Engineer: The target is a lectin-like protein from Styela clava, possibly just one domain of it, and the binder is an 87-residue minibinder.

Target: MAELKLEIQQIREQMKEMISKSRGIEANSAETWYKARNNYRYKLFLENVSYDVAQGNCMRNGGRLASAGIRDENVRREILPLVKIGGFNTWIGLNDIQEENTFIWEDGVTATAGSILWGDHQPNSHGGNQDCVEMRGSLDWELNDEGCHIKLKYLCEIEP

Starting binder: SLSPEEEELFQEMARIVKEIAELEEQLGEKPSYATAAEVAELEEEFVEVAAQMPGKEDEVERRLREEFKDDEMAREVIDFAFRYLRR

Computed backbone of the complex, before any changes:
């Protein structure tokens, strides 16, 4: 209990630090986009939705599910506190919907096996609906494949 | 069946589900990163409590669904939590 409360307080302090060092993140709302060092903008959407709905919502905002920022280690570390607000699971722009076992980022980049930090025993494709990729909000971010129908919060990116 | 010690852990899990459900309703009315961070913290707490009862996932899930059978948001919280636990 005491250690868990300390961990919770650390997450809140990381959020406060991100606000003080960044532009456009507000702790008491979820309406603004965070501009990262690659000049892309990022927003965590807090509605739990299926992958295709998340993808459509990002597109309506002029973007896509987060792709380039996840691949770039420096940008990924910069936006990780935002992802941690989404808890354990956040949709990102990686899937193998078009061809099983060929993961493609929504900005068109094909993922190579060495370019993805999979979580333990991932990808594990347990059944026909685990073709979409979620990101865990842990300190050492990990990617898991998941059924595309599962409802999760999601991260959008917009190119400058 | 749960031991007396496990029963106390179950009651804590039920409290956490109720709190998450209330916060998720608040998020639906007014999105807020502060509120979402509270949910994320409670989700981690739920997992830590569940880890103290290995092998009891099915019984715990069944009891939580019975307790919250009339609470749609709580049912969704339970769905999410146990999908996560069983990975």
């Amino acid at each position: 209990m005491a250690e868990l409360k300390l961990e919770i307080q650390q997450i809140r302090e990381q959020m406060k630090e991100m606000i003080s060092k960044s532009r456009g993140i507000e702790a008491n709302s979820a309406e603004t986009w965070y501009k990262a060092r690659n000049n892309y903008r990022y927003k965590l959407f807090l509605e739990n939705v299926s992958y295709d709905v998340a993808q459509g919502n990002c597109m309506r905002n002029g973007g896509r599910l987060a792709s380039a920022g996840i691949r770039d280690e420096n940008v990924r570390r910069e936006i990780l506190p935002l992802v941690k607000i989404g808890g354990f699971n956040t949709w990102i722009g990686l899937n193998d919907i078009q061809e099983e076992n060929t993961f493609i980022w929504e900005d068109g980049v094909t993922a190579t096996a060495g370019s993805i930090l999979w979580g333990d025993h991932q990808p594990n494709s347990h059944g026909g609906n685990q073709d979409c990729v979620e990101m865990r909000g842990s300190l050492d971010w990990e990617l898991n494949d998941e059924g595309c129908h599962i409802k999760l919060k999601y991260l959008c990116e917009i190119e400058p | 069946s749960l031991s007396p010690e496990e029963e106390e852990l179950f009651q804590e899990m039920a409290r956490i589900v109720k709190e998450i459900a209330e916060l998720e309703e608040q998020l639906g009315e007014k999105p807020s990163y502060a509120t979402a961070a509270e949910v994320a913290e409670l989700e981690e707490e739920f997992v830590e409590v569940a880890a103290q009862m290995p092998g009891k996932e099915d019984e715990v899930e069944r009891r939580l669904r019975e307790e919250f059978k009339d609470d749609e948001m709580a049912r969704e919280v339970i769905d999410f939590a146990f999908r996560y636990l069983r990975r």

What is the site like?

Analyst: It spans helices, strands and loops, mixing hydrophobic and charged side chains. All structures and outcomes here come from prediction, not measurement, and real binding may differ.

Engineer: Binder Arg87 forms salt bridges with target Glu134 and Glu146. How would binding shift with R87K?

Analyst: It would probably strengthen, making this mutant the baseline, our best design so far. Lys87 keeps the Glu146 bridge and hydrogen-bonds to the target's Asp145 backbone, so a different cation seems to suit this acidic patch too.

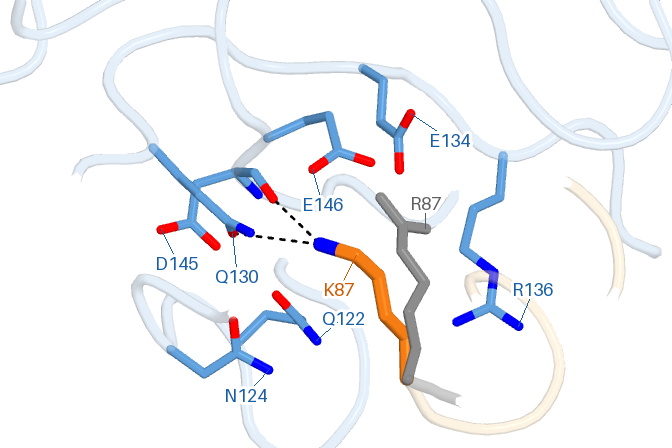
R87K near target Glu134, Asp145 and Glu146, with the old side chain gray, the new one orange and target residues blue. Here and below, any dashes link polar atoms that lie close in one sampled model; some don't hold up in repeat predictions, and the text doesn't count them.

Engineer: Binder Tyr33 nestles among target Leu44, Leu46, Leu82 and Ile85, Glu43 hydrogen-bonds to the target's Phe88 backbone, and Arg83 pairs with target Glu146. How does Y33P+E43L+R83A compare with the baseline?

Analyst: It is predicted to bind far more weakly, with no reliable placement on the target. Proline lacks tyrosine's large ring and hydroxyl, a plausible cause, but the other substitutions also remove polar partners.

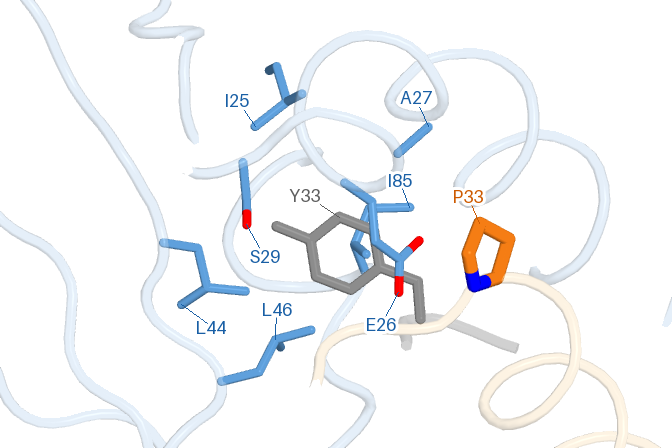
Y33P with target Ile25, Leu44, Leu46 and Ile85.

Engineer: Binder Lys30 grazes target Asn28, Ala40 skims target Lys84, Ile85 and Gly87, and Tyr84 rests against target Phe88 and Arg136. Does K30E+A40L+Y84R bind more or less avidly?

Analyst: Far less avidly, by prediction, and no dependable complex emerges. Leucine may crowd the target, and arginine may repel its Arg136, though neither effect is isolated.

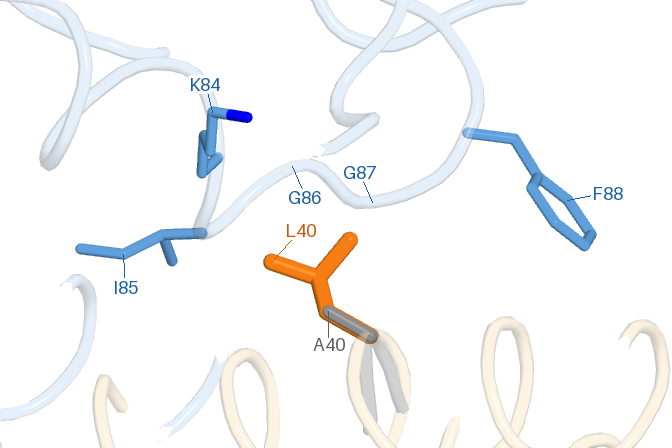
A40L, laid onto the earlier pose, beside target Lys84, Ile85 and Gly87.

Engineer: Binder Leu27 brushes target Leu46 and Lys153, while Glu44 lies against target Ile8. Any binding penalty from L27Q+E44Q?

Analyst: Yes, a predicted penalty. Both glutamines make only glancing contact, with target Leu46 and Met15 respectively, and binder Glu24 loses its salt bridge to Lys153. Polar amides may offer these hydrophobic neighbors too little.

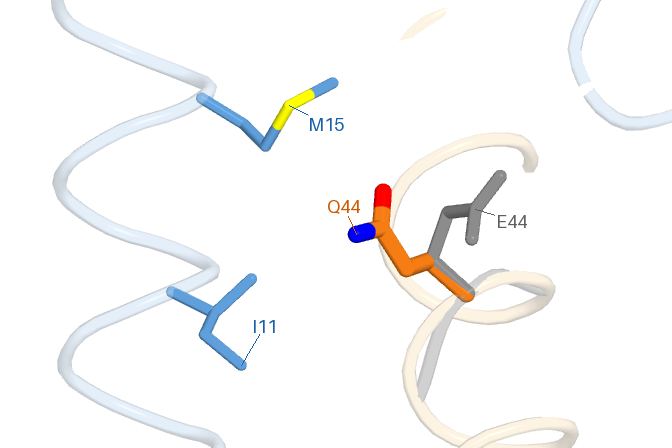
E44Q near target Ile11 and Met15, with the old binder laid onto the new pose.

Engineer: Binder Glu76 has no steady target contact. Is it correct that E76M outperforms the baseline?

Analyst: No, it is predicted to underperform. Met76 finds no steady partner either, while binder Tyr33 loses contacts with target Ile25, Ala27 and Ser29. Nothing local explains that distant change.

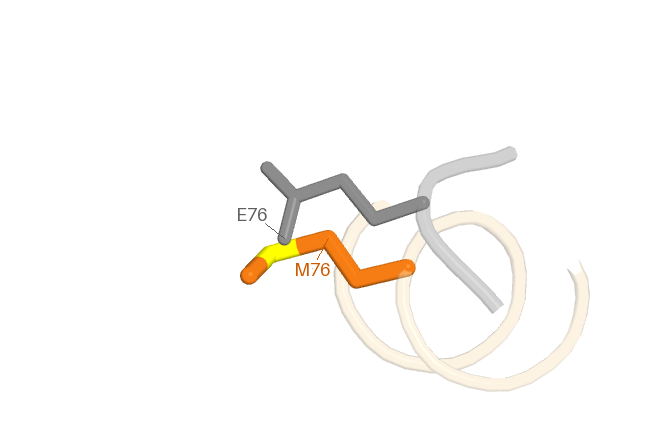
E76M, with no target residue close enough to draw.

Engineer: Binder Ser32 lightly touches the target's Ala27 to Ala30 stretch and Leu46, and Glu44 still meets target Ile8. What would S32D+E44F do to binding?

Analyst: It would probably strengthen greatly, and this becomes the baseline. The pose shifts, and Phe44 settles among target Ile8, Ile11, Arg12, Met15, Gly87, Phe88 and Gly137. Asp32 makes only faint contact. Burying a ring in that largely hydrophobic pocket is the likelier explanation, although the substitutions come together.

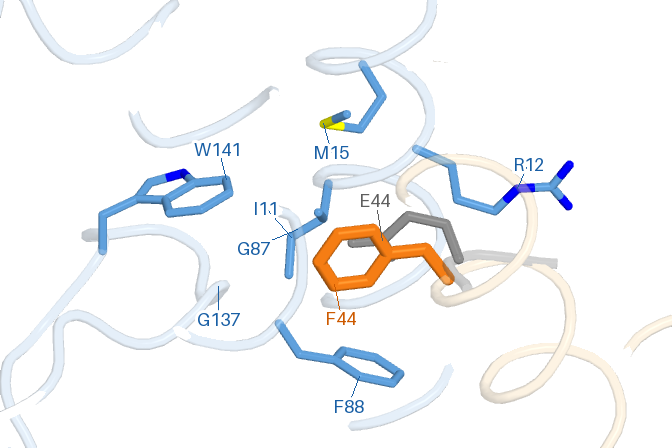
E44F among target Ile11, Arg12, Met15 and Phe88, with the old binder laid onto the new pose.

Engineer: Next door, binder Glu45 leans on target Arg12. Describe how E45F binds relative to the baseline.

Analyst: More weakly, in the prediction. Phe45 reaches target Ile8, Ile11 and Arg12, but binder Phe44 loses Ile11 and Arg12, and binder Glu41 loses its Arg12 salt bridge. The rings may compete for one surface.

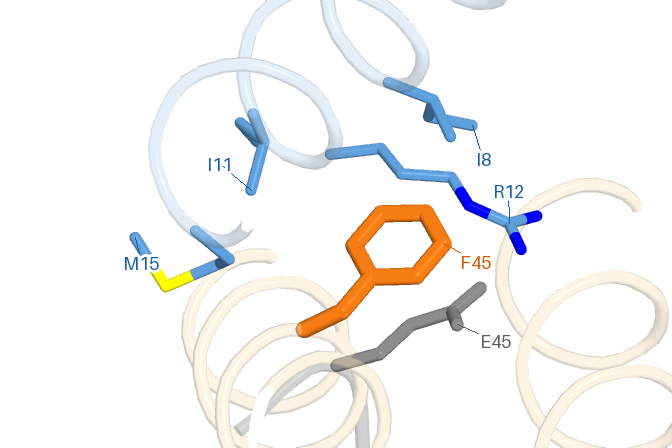
E45F with target Ile8, Ile11, Arg12 and Met15.

Engineer: Binder Glu43 hydrogen-bonds to the target's Phe88 backbone, Phe80 contacts target Asn48 and Lys151, and Lys87 meets target Asn144 and Asp145. Is E43Q+F80Q+K87R more or less avid?

Analyst: It is expected to be more avid and becomes the baseline. Gln43 preserves the backbone bond, Gln80 hydrogen-bonds to target Asn48, and the restored Arg87 pairs with target Glu146. Matching polar partners may help, but this doesn't show that arginine itself beats lysine.

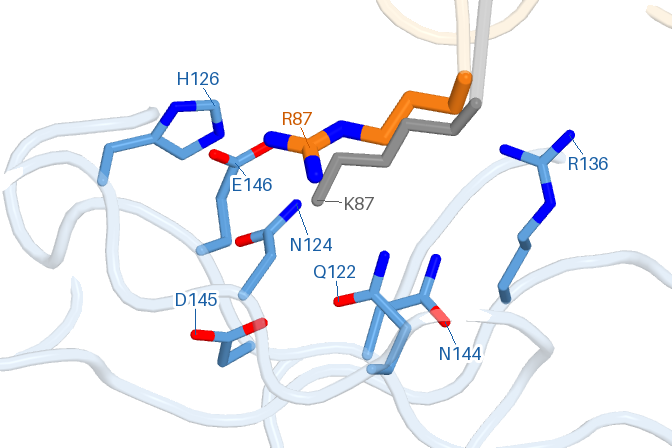
K87R near target Asn144, Asp145 and Glu146.

Engineer: Binder Glu24 pairs with target Lys153, Phe44 occupies its pocket, and Leu85 grazes target Leu4. Does E24D+F44W+L85G cost any binding?

Analyst: Yes, a cost is predicted. Asp24 keeps the salt bridge, but the pose moves: Trp44 retains only target Ile8, Ile11 and Phe88, and binder Tyr33 loses its packing with Leu44 and Leu82. Tryptophan may be too bulky, and glycine may loosen the binder's fourth helix.

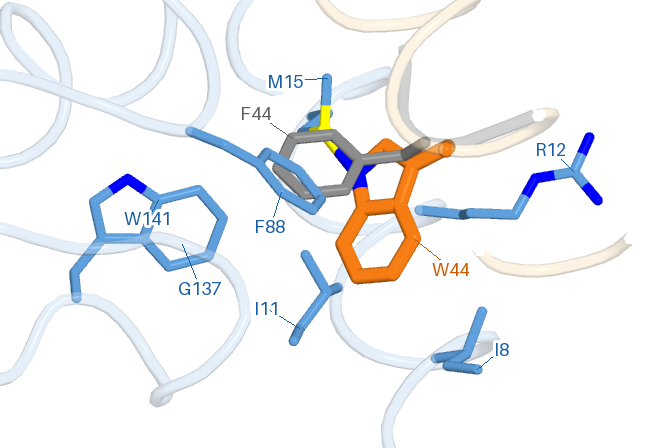
F44W among target Ile8, Ile11, Arg12 and Phe88.

Engineer: Binder Glu76 still lacks a steady partner. Is it fair to say E76M outperforms the present baseline?

Analyst: No, predicted binding is about on par, so the baseline stands. Met76 now reaches target Asn48 and binder Arg87 gains polar contacts, while binder Tyr33 loses Ile25. The substitution's effect seems to depend on the surrounding design.

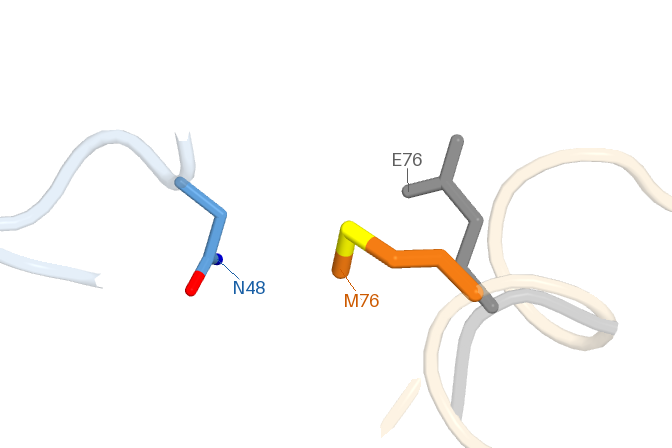
E76M beside target Asn48.

Engineer: Binder Ala37 skims target Met15, Ile19 and Ile85. Tyr84 contacts target Ile8 and Phe88 and hydrogen-bonds with Arg136 and Gly137. How would binding respond to A37I+Y84I?

Analyst: It would likely weaken sharply. Ile37 fits against target Ile19 and Ile85, but Ile84 keeps only Phe88, and binder Tyr33 loses its hold on Leu44. Isoleucine probably lacks tyrosine's reach and hydroxyl at 84, though added bulk at 37 could also displace the binder.

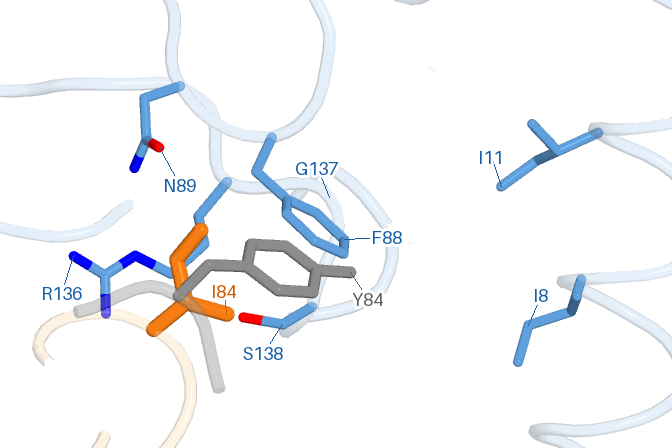
Y84I near target Phe88, Arg136 and Gly137.

Engineer: Binder Glu24 and Arg87 form salt bridges with target Lys153 and Glu146 respectively, and Gln43 bonds to the target's Phe88 backbone. How does E24L+Q43L+R87Q compare?

Analyst: Its modelled binding is far weaker, with no trustworthy pose. Both charges disappear, and leucine's side chain cannot hydrogen-bond at 43. Any of these losses could be responsible.

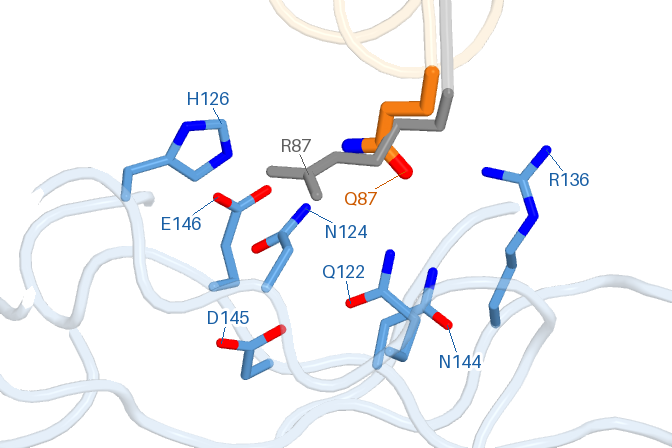
R87Q, laid onto the earlier pose, near target Asp145 and Glu146.

Engineer: Binder Glu24 pairs with target Lys153, while Glu48 pairs with target Arg12 and hydrogen-bonds to Gln9. Does E24H+E48V bind less or more avidly?

Analyst: Much less avidly, the prediction says. His24 only brushes Lys153, Val48 contacts target Ile11 instead, and binder Phe44 loses Ile11 and Arg12. Removing acids that face basic target residues probably outweighs the new hydrophobic contact.

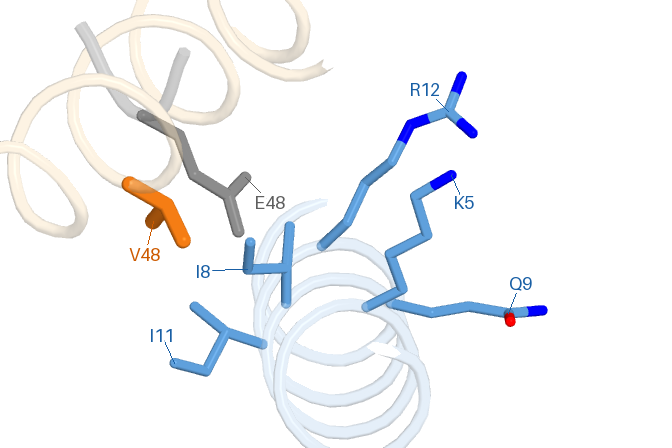
E48V with target Gln9, Ile11 and Arg12.

Engineer: Binder Pro54 touches target Met1, Gln80 hydrogen-bonds to target Asn48, and Ala81 sits against target Phe88. Any penalty from P54M+Q80I+A81F?

Analyst: Yes, a large predicted one. Met54 and Phe81 keep the old partners, but Ile80 cannot make the Asn48 bond, and binder Phe44 trades target Ile8 and Gly87 for Met15 and Trp141. The lost bond or crowding around Phe88 may be to blame.

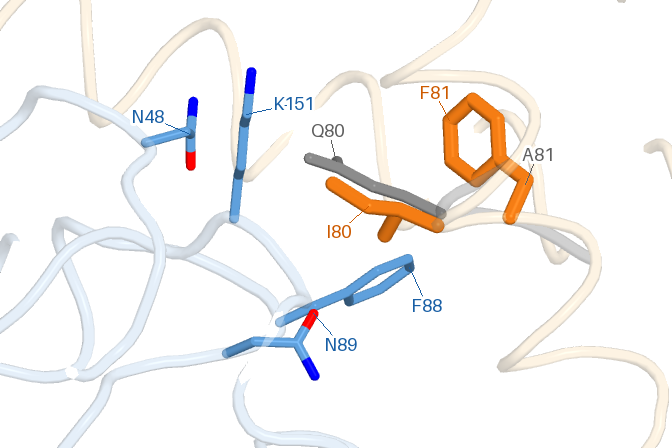
Q80I+A81F near target Asn48, Phe88, Asn89 and Lys151.

Engineer: Binder Glu41 lies against target Ile19, Val47 contacts target Leu4, Ile8 and Phe88, and Glu76 has no steady partner. Is it correct that E41L+V47A+E76M outperforms the baseline?

Analyst: Correct, as predicted, and it becomes the baseline. Leu41 covers target Met15 and Ile19, Ala47 retains Ile8 and Phe88, and Met76 meets Asn48. Binder Phe44 also gains target Trp141. Since E76M alone changes little on this background, the gain plausibly involves leucine's hydrophobic match, alanine's smaller size, or both.

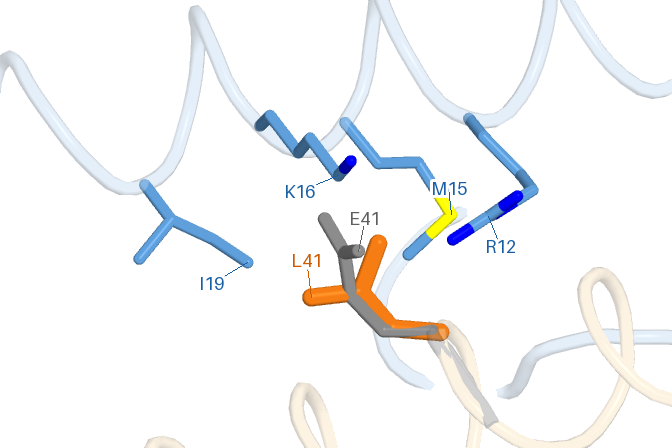
E41L beside target Arg12, Met15, Lys16 and Ile19.

Engineer: Which design comes out best overall?

Analyst: That mutant, which is predicted to bind far better than the start, with a confidently modelled interface. It carries S32D+E41L+E43Q+E44F+V47A+E76M+F80Q, with arginine back at 87.

Final binder: SLSPEEEELFQEMARIVKEIAELEEQLGEKPDYATAAEVALLQFEFAEVAAQMPGKEDEVERRLREEFKDDEMARMVIDQAFRYLRR

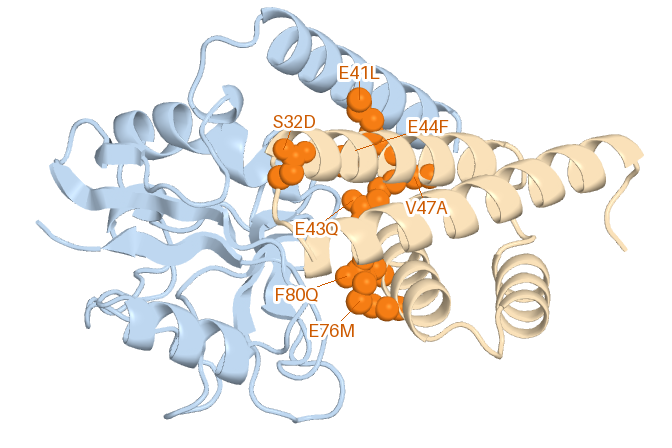
The final complex, with the target pale blue, the binder pale orange and side chains that differ from the start as orange spheres.

Engineer: So what does this target want from a binder?

Analyst: The predictions favor a spread of aromatic anchors on the binder: Tyr33 against target Leu44, Leu46, Leu82 and Ile85; Phe44 among Ile11, Met15, Phe88 and Trp141; and Tyr84 beside Phe88, Arg136 and Gly137. Around them, they favor leucine at 41, facing target Met15 and Ile19, and small residues at 37, 40, 47 and 81.

They also favor matched polar partners: binder Glu24 for target Lys153, Glu48 for Arg12, Gln43 for the Phe88 backbone, Gln80 for Asn48, and a cation at 87, although its Glu146 bridge is not evident in the final model.

They disfavor replacing the tyrosines, enlarging Phe44, adding a neighboring ring at 45, or trading those polar partners for hydrophobic residues. Most of this rests on combined substitutions, so the pattern is firmer than any single position's role.